# Fitting a nanobody to a bacterial protein phosphatase

The target was a protein phosphatase from Gammaproteobacteria, possibly a single domain of a larger protein. The site consisted mostly of loops and helical segments, with a mixture of hydrophobic and charged side chains.

Target sequence: MSETQAQLRITGHTDTGRRREHNQDHIGFDQELGIAVLADGMGGHKAGEVAAHMAVKFVLEKLQKLVLQETSVSITGSQLLEFVSNTISSSNTEIFRAQEKEEAYRSMGTTIVAALVVGSQVYVGHVGDSRLYLYRNRTVKRLTKDHSLVQDLIDRGFYTEREARGANVGHVVTRAMGTKLDVDVDTAEESLLPYDLLMLCSDGLTDMVSDWQIAETIDENIADLDLAAKKLIALANLNGGKDNISVILMQT

Starting nanobody: QVQLQESGGGLVQAGGSLRLSCAASGYNLIILFTGWYRQAPGKEREFVAAIFINGIINYADSVKGRFTISRDNAKNTVYLQMNSLKPEDTAVYYCAAIVDSPHGPVAYWGQGTQVTVSS

Predicted starting complex, target first:
Amino acid sequence: MSETQAQLRITGHTDTGRRREHNQDHIGFDQELGIAVLADGMGGHKAGEVAAHMAVKFVLEKLQKLVLQETSVSITGSQLLEFVSNTISSSNTEIFRAQEKEEAYRSMGTTIVAALVVGSQVYVGHVGDSRLYLYRNRTVKRLTKDHSLVQDLIDRGFYTEREARGANVGHVVTRAMGTKLDVDVDTAEESLLPYDLLMLCSDGLTDMVSDWQIAETIDENIADLDLAAKKLIALANLNGGKDNISVILMQT
Amino acid sequence: QVQLQESGGGLVQAGGSLRLSCAASGYNLIILFTGWYRQAPGKEREFVAAIFINGIINYADSVKGRFTISRDNAKNTVYLQMNSLKPEDTAVYYCAAIVDSPHGPVAYWGQGTQVTVSS
Repeated sequence: MSETQAQLRITGHTDTGRRREHNQDHIGFDQELGIAVLADGMGGHKAGEVAAHMAVKFVLEKLQKLVLQETSVSITGSQLLEFVSNTISSSNTEIFRAQEKEEAYRSMGTTIVAALVVGSQVYVGHVGDSRLYLYRNRTVKRLTKDHSLVQDLIDRGFYTEREARGANVGHVVTRAMGTKLDVDVDTAEESLLPYDLLMLCSDGLTDMVSDWQIAETIDENIADLDLAAKKLIALANLNGGKDNISVILMQT
Repeated sequence: QVQLQESGGGLVQAGGSLRLSCAASGYNLIILFTGWYRQAPGKEREFVAAIFINGIINYADSVKGRFTISRDNAKNTVYLQMNSLKPEDTAVYYCAAIVDSPHGPVAYWGQGTQVTVSS
């Protein structure tokens, strides 16, 4: 007998943080269809909020249409992953063209991380430094690689991970939605086990809360995902709340 | 096409000073990062100092307080002022830069300049 995916539970929360006047993060999800999308907006005069909203709305709606229209098992995992990637690319072009037409939106952009769960698989697409983690066996594993200068330096061997952690290099994003006509979308696919938990997040969480603290908070609250998400945000705020904080948790 | 040109190396007595320059040339150049690295004979190449597009500066512990990195954006040139030089600073010094491009960041290396510190 083919194993069908167990009931998926999704919760999401976003918070302005303690230092920012506006929340330029945006989240969207669909528990019934297994979709989660998170975007971290950038740009002044609320332009980042517009970019993030456009990205989440476009991608969520397109993925919803895909899942609702697909009624057979003929679509492959590689086709699903390609669809996720192409949807994000199309959203990038929409944002880029909107900023060309409106001076107030100049330099607007956003990250994006999107997850589509079908059966026992997750299909991931992302641009920027918002992240997807897998919680399994009381630990967290990052499934995405940041599109950031610091990550590029590590990848090239210019810095070790230890050196990069000790060097206050700030956040220079090397790839973002909406800043160029085309963008390279990174994708990933992962097999899920029962009770695996996925976490989408913006850097407002991970700048304030270590991987170990994230894992501990999830573990202590595994029976109540909504509380787990709220406690993660609360911990980020306790530790400084320097940026907007967004979390989506998905459990199989 | 980006090119990095180092200059300012040479022979100096211990306790002396040298100023290295790394000039970058190219069209519509957006430099995200410029770093100085050095390699002494028989040793691995090691980090010395770096300056980021946002103005953040990092130094290796072995050079803190003696070396100063600075930048002239008008000339696309980064400088390494090396004071209180020691024999163990003897190495080939390389400039490296990360440059923004339409298809993502690209790294460039200079040819290197020899610094020799005599006792």

Every structure and binding effect here was computed rather than measured. Numbering runs sequentially along each chain, with no antibody scheme: residues up to 119 below are the nanobody's, and those from 149 upward are the target's. Each variant was built on and compared with the template, the best design so far.

## 1. L32->V, F52->V, D100->E

The predicted consequence of these replacements was weaker binding. L32 in CDR1 had rested against target L149, which valine only grazed. In CDR2, shrinking F52 lost L149 and L153, while E100 in CDR3 dropped the salt bridge to K180. Any of these losses could have mattered, and the starting design remained the template.

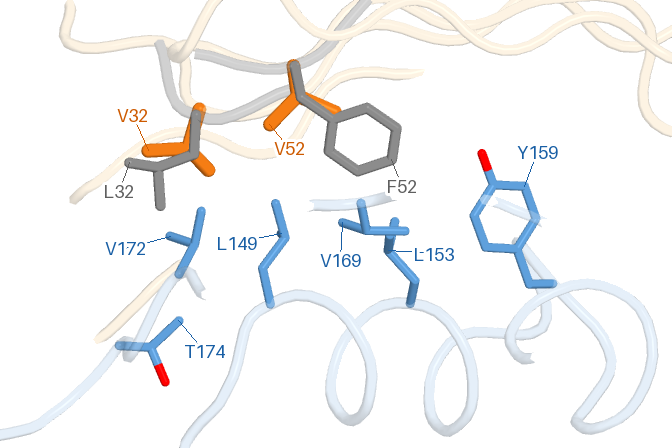
F52->V and L32->V near target L149, L153 and V169, with old side chains gray, new ones orange and target residues blue. Each close-up shows one of several predicted models, with close polar atoms joined by dashes; the text counts only contacts that most of the models share.

## 2. F52->T, N54->R, H103->R

This variant was modelled as a worse binder than the template. T52 kept L149 but lost L153 and V169. R54 settled against V172, and R103, like the histidine, only brushed D184. The hydrophobic patch seemed to prefer a large residue at 52, though that change was not isolated.

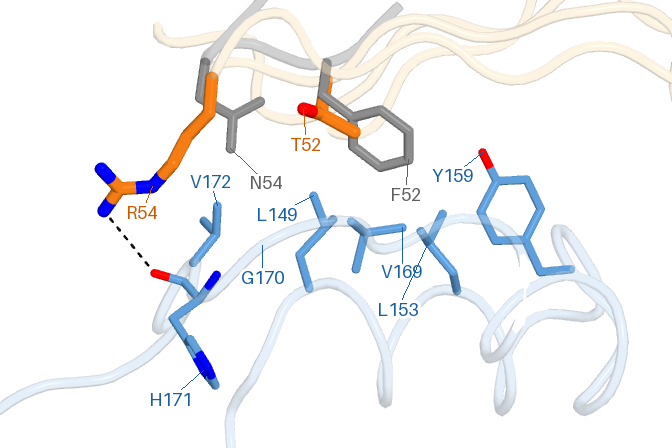
F52->T and N54->R near target L149, L153, V169 and V172.

## 3. I56->L, A107->Y

According to the prediction, this pair made the nanobody far worse at holding the target. I56 had lain against N168 and V169, and A107 against R156. Tyrosine may have been too bulky, but the variant gave no reliable bound structure to inspect.

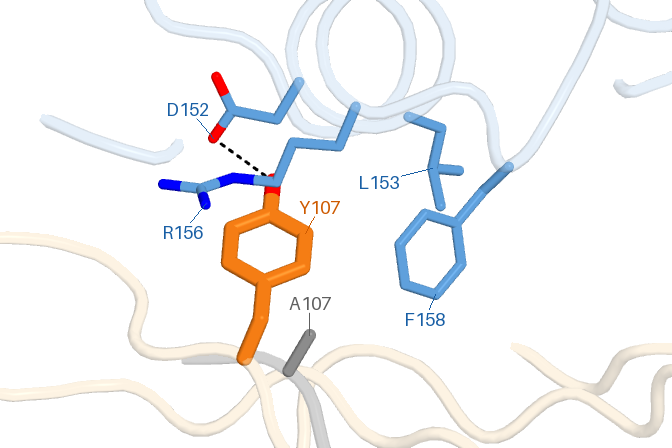
A107->Y near target D152, R156 and F158.

## 4. F33->Y, N58->G, P105->Y

The computed verdict was that these replacements greatly weakened binding. F33 had nestled among L149, L153, F158 and Y159, N58 had hydrogen-bonded to Y159, and P105 had sat against D152 and T174. The variant could not be placed with confidence, so the cause stayed unclear.

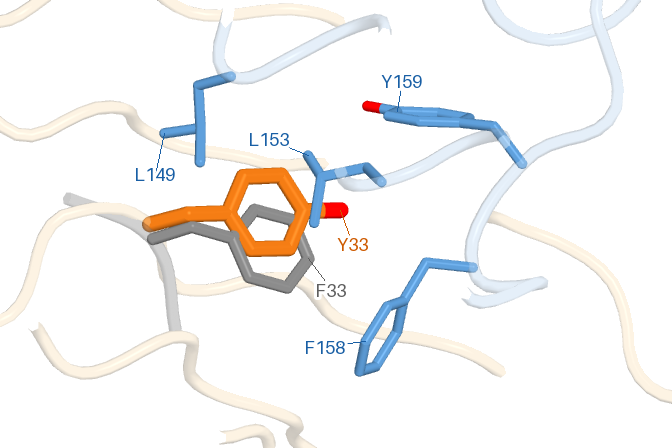
F33->Y near target L149, L153, F158 and Y159.

## 5. F52->Y, H103->R, G104->R

Incorporating these replacements was predicted to boost affinity, and the variant became the template. Y52 kept a ring against L149 and V169 and hydrogen-bonded to Y159, a bond N58 gave up. R103 formed salt bridges with D182 and D184. R104 also paired with D184, where glycine had made no lasting contact. Matching this acidic patch plausibly outweighed the cost of placing R104 near the target's positive R175.

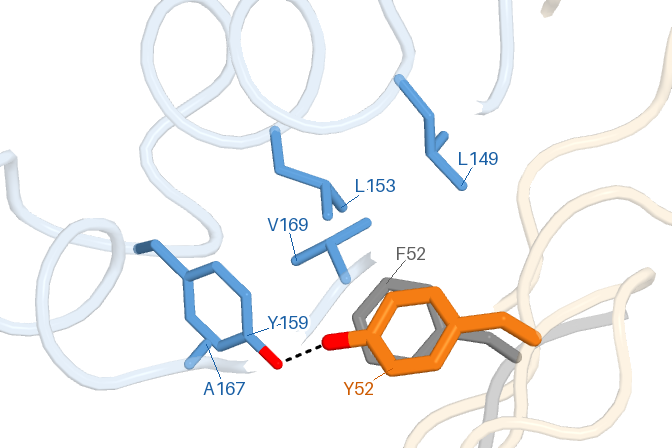
F52->Y near target L149, Y159 and V169.

## 6. I98->L, A107->G

The modelled consequence was stronger binding, and both replacements were carried forward. L98 held L153 and F158 but let go of L149, while G107 only skimmed R156, which alanine had leaned on. F33 regained Y159, and both L32 and F33 lost L149. These contacts did not readily explain the gain.

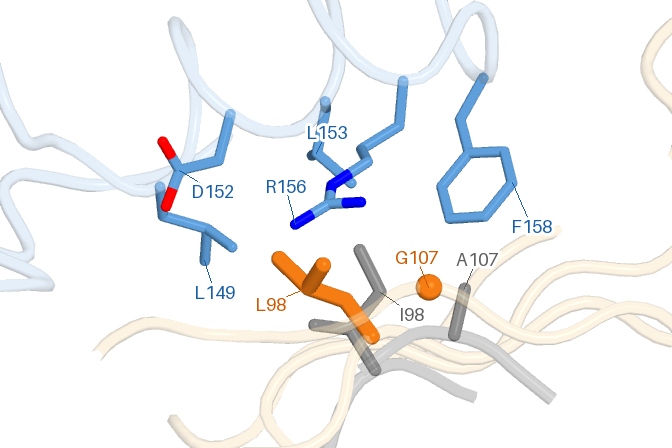
I98->L and A107->G near target L153, R156 and F158.

## 7. I56->N, N58->D

This variant was predicted to be a far worse binder than the template. I56 had touched N168 and N58 had touched A167, but no dependable complex emerged afterward. One possibility was that a negative charge at 58 suited this largely uncharged target loop poorly.

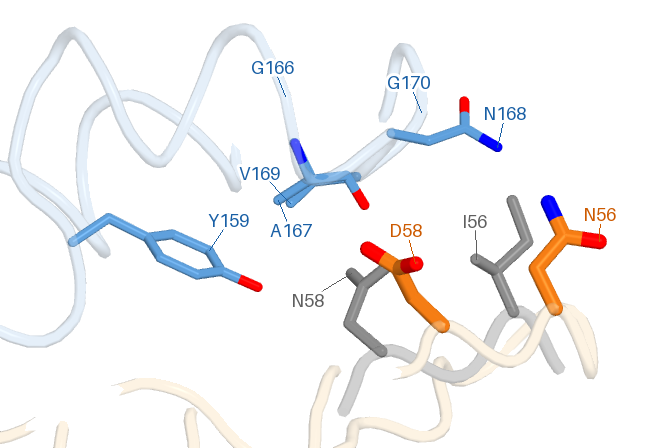
N58->D and I56->N near target Y159, A167 and N168.

## 8. A96->V, L98->M, D100->E

In the prediction, these changes left the nanobody with a much poorer hold. V96 lost alanine's contact with F158, although M98 reached further, adding D152 and R156, and E100 kept the K180 salt bridge. F33 also slipped off Y159. A disturbed fit around the target's aromatic pair may have cost more than methionine's reach repaid.

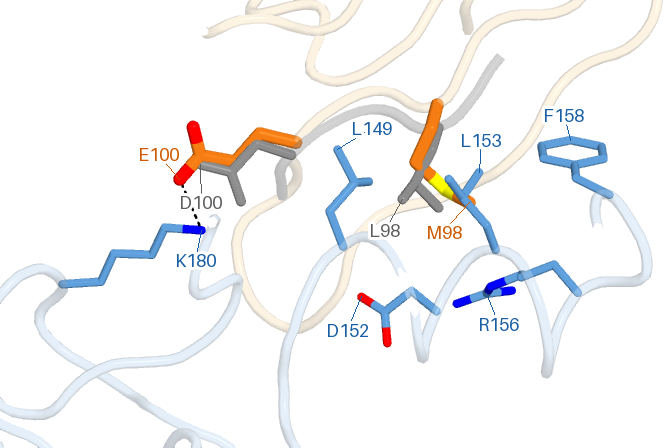
L98->M and D100->E near target L153, R156, F158 and K180.

## 9. S101->D, P102->A

The calculation suggested that binding was about unchanged, so the template stayed. Position 101 bonded to K180 through its backbone, which aspartate could do equally well. Both proline and alanine at 102 made only glancing contact with K180 and D182.

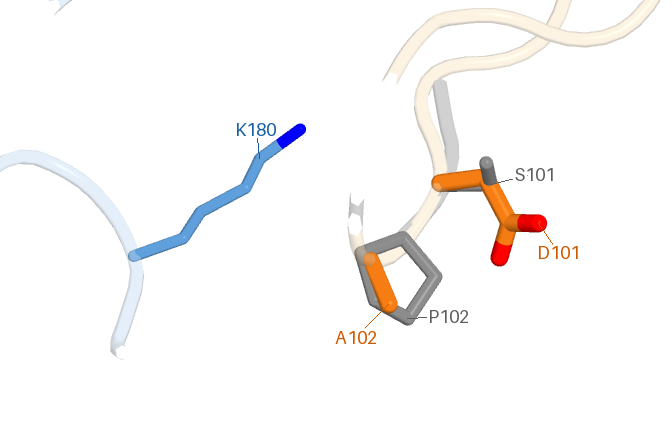
S101->D and P102->A near target K180.

## 10. I56->N, S101->Q, V106->E

Adding these replacements raised the expected affinity, giving a new template. N56 stayed against N168 and added a hydrogen bond to its backbone, something isoleucine's side chain cannot offer. E106 turned a faint contact with R156 into a salt bridge, and Q101 preserved the backbone bond to K180. Y52 also gained L153 and a bond to the A167 backbone. The tolerance for N56 here pointed to D58 as the likelier problem in variant 7.

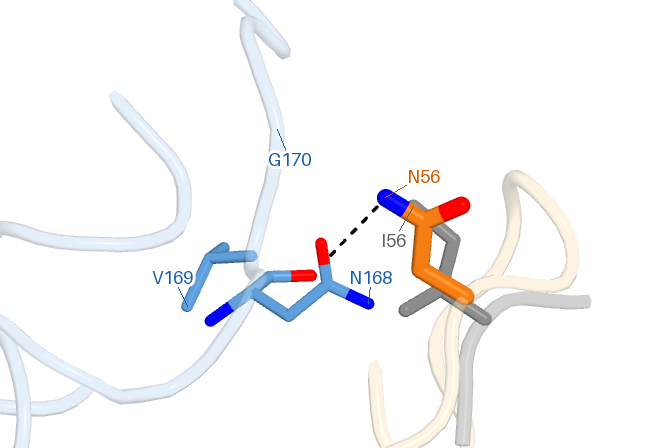
I56->N near target N168, V169 and G170.

## 11. Y52->F, N58->H, R104->G

The predicted result was much weaker binding. Without its hydroxyl, residue 52 lost the hydrogen bonds to Y159 and A167. Glycine at 104 erased the template's salt bridges to D184 and D186. H58 still bonded to Y159, making the other replacements the more obvious suspects.

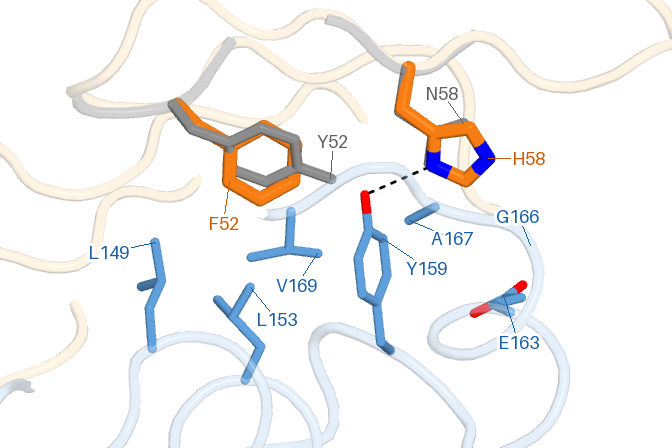
Y52->F and N58->H near target Y159, A167 and V169.

## 12. N56->F, D100->W, P105->R

Against this target, the variant was computed to bind far worse than the template. F56 spread over N168, V169 and G170 but gave up the bond to the N168 backbone, and W100 abandoned K180. R105 paired with D152, yet sat near the positive R156. The larger side chains apparently could not compensate for the polar contacts they removed.

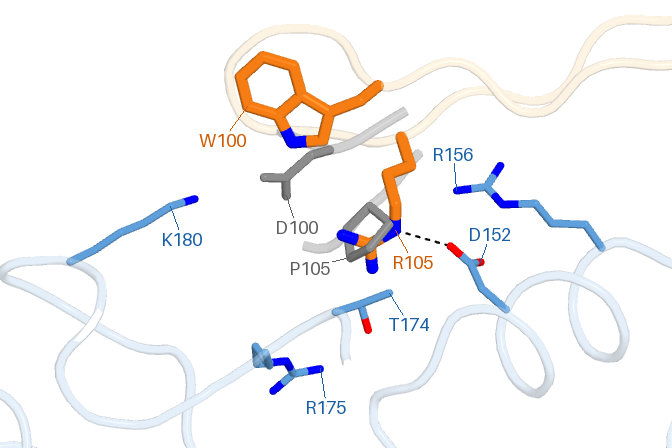
P105->R and D100->W near target D152, R156 and K180.

## 13. Y52->F, A97->Y

According to the prediction, this pair loosened the nanobody's hold. F52 retained most of the packing but again lacked the bonds to Y159 and A167. Y97 hardly met F158, just like alanine, and neighboring L98 lost L153 and F158. Either the missing hydroxyl or the added bulk could have been responsible.

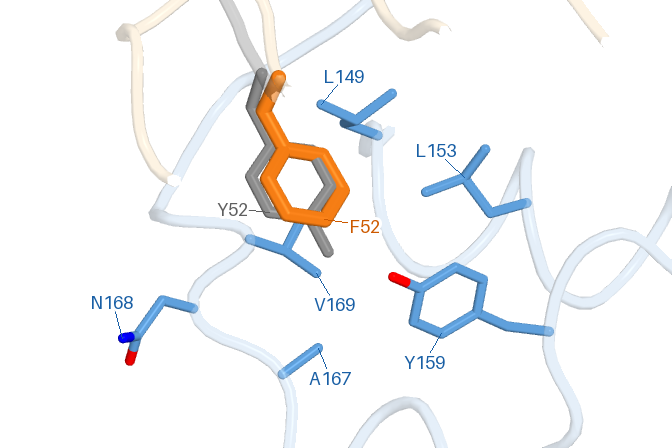
Y52->F near target Y159, A167 and N168.

## 14. P102->E, R103->A

The computed estimate was that these replacements weakened binding. A103 kept a backbone bond to D184 but lost arginine's salt bridges with D182 and D184. E102 put a negative charge beside D182, where proline had been a bystander. Both changes fitted the idea that this patch preferred positive partners.

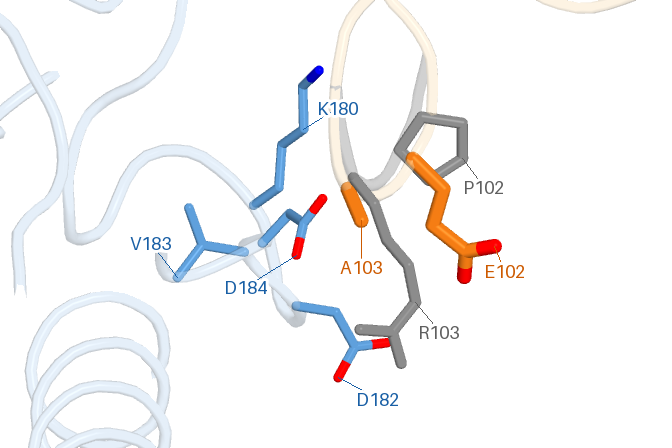
R103->A and P102->E near target D182, V183 and D184.

## 15. N54->Q, E106->W

Incorporating this pair left predicted affinity about the same, and the template was kept. Q54 traded a bond to the V169 backbone for contact with V172, while N56 picked up a bond to V169. W106 lay against R156 in place of the salt bridge. These exchanges may have roughly balanced.

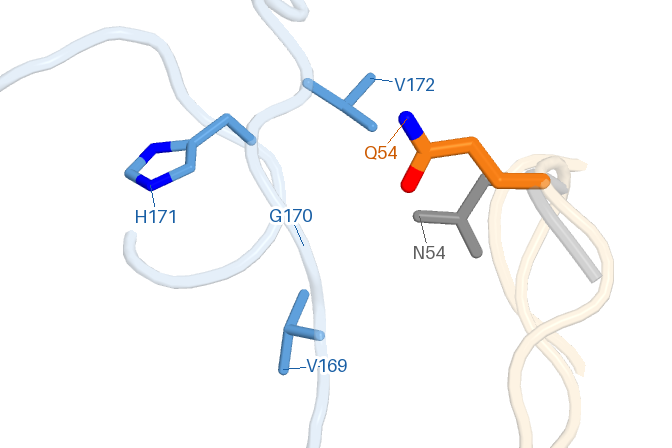
N54->Q near target V169, G170 and V172.

## 16. N54->I, N58->M

The consequence in the model was weaker binding. I54 lost the V169 backbone bond and found no stable partner. M58 touched Y159, E163 and A167 but lacked asparagine's hydrogen bond to Y159, and Y52 lost L153 and A167. Greasy side chains seemed poor substitutes for amides along this loop.

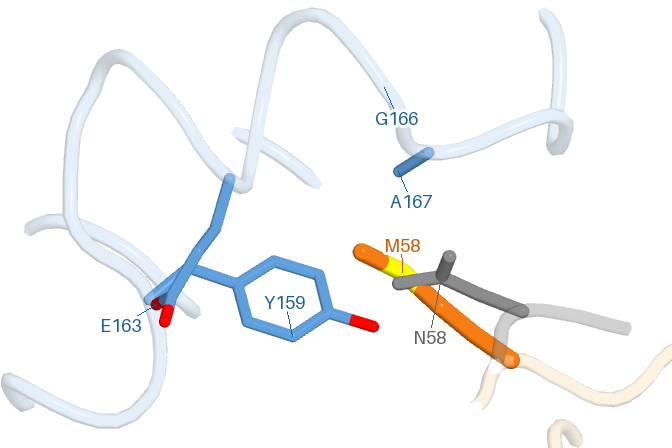
N58->M near target Y159, E163 and A167.

## 17. Y52->Q, P105->Y

The prediction showed a far weaker grip after these replacements. Q52 bonded to the backbone at A167 and G170 but no longer reached L149, L153 or Y159, and nearby CDR2 contacts fell away. Y105 retained proline's contacts with R156 and T174, so losing the ring at 52 was the likelier cause.

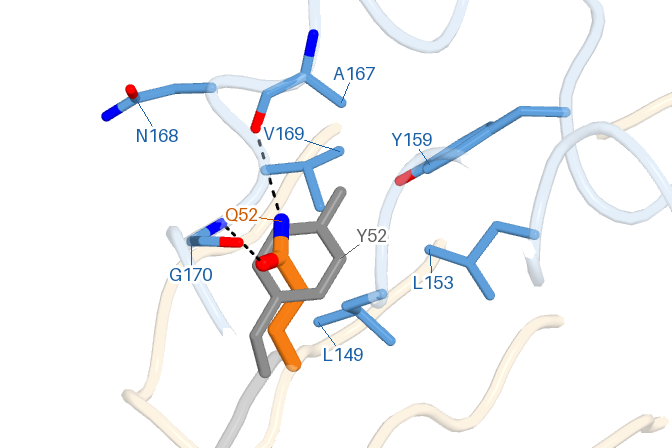
Y52->Q near target L149, L153, Y159, A167 and G170.

## The resulting design

Variant 10 was the best overall, predicted to bind far better than the start, with a confidently modelled interface. It carried F52->Y, I56->N, I98->L, S101->Q, H103->R, G104->R, V106->E and A107->G.

Final sequence: QVQLQESGGGLVQAGGSLRLSCAASGYNLIILFTGWYRQAPGKEREFVAAIYINGNINYADSVKGRFTISRDNAKNTVYLQMNSLKPEDTAVYYCAALVDQPRRPEGYWGQGTQVTVSS

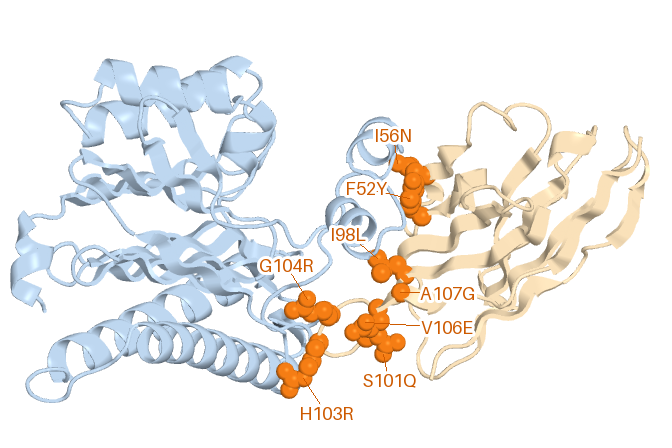
The final complex, with the target pale blue, the nanobody pale orange and side chains that differ from the start as orange spheres.

## What this target wants

The predictions favored a hydrophobic center around target L153, F158 and Y159, supplied by nanobody F33, A96 and L98 together with framework Y37, F47 and W109. At 52 they favored tyrosine, whose ring covered L149, L153 and V169 while its hydroxyl bonded to Y159 and the A167 backbone. Asparagines at 54, 56 and 58 offered neutral hydrogen-bond partners to V169, N168 and Y159, respectively.

In CDR3, the models favored complementary charges: arginines at 103 and 104 facing D182, D184 and D186, and aspartate at 100 facing K180. Glutamate at 106 paired with R156, although a variant with tryptophan there fared about as well. Position 101, which bound through its backbone, accepted several side chains.

The predictions argued against losing the ring or hydroxyl at 52, placing an acid at 58 or beside target D182, swapping the CDR2 amides for hydrophobic residues, and adding bulk at 96, 97 or 107. Because replacements always came in groups, each of these preferences remained an inference.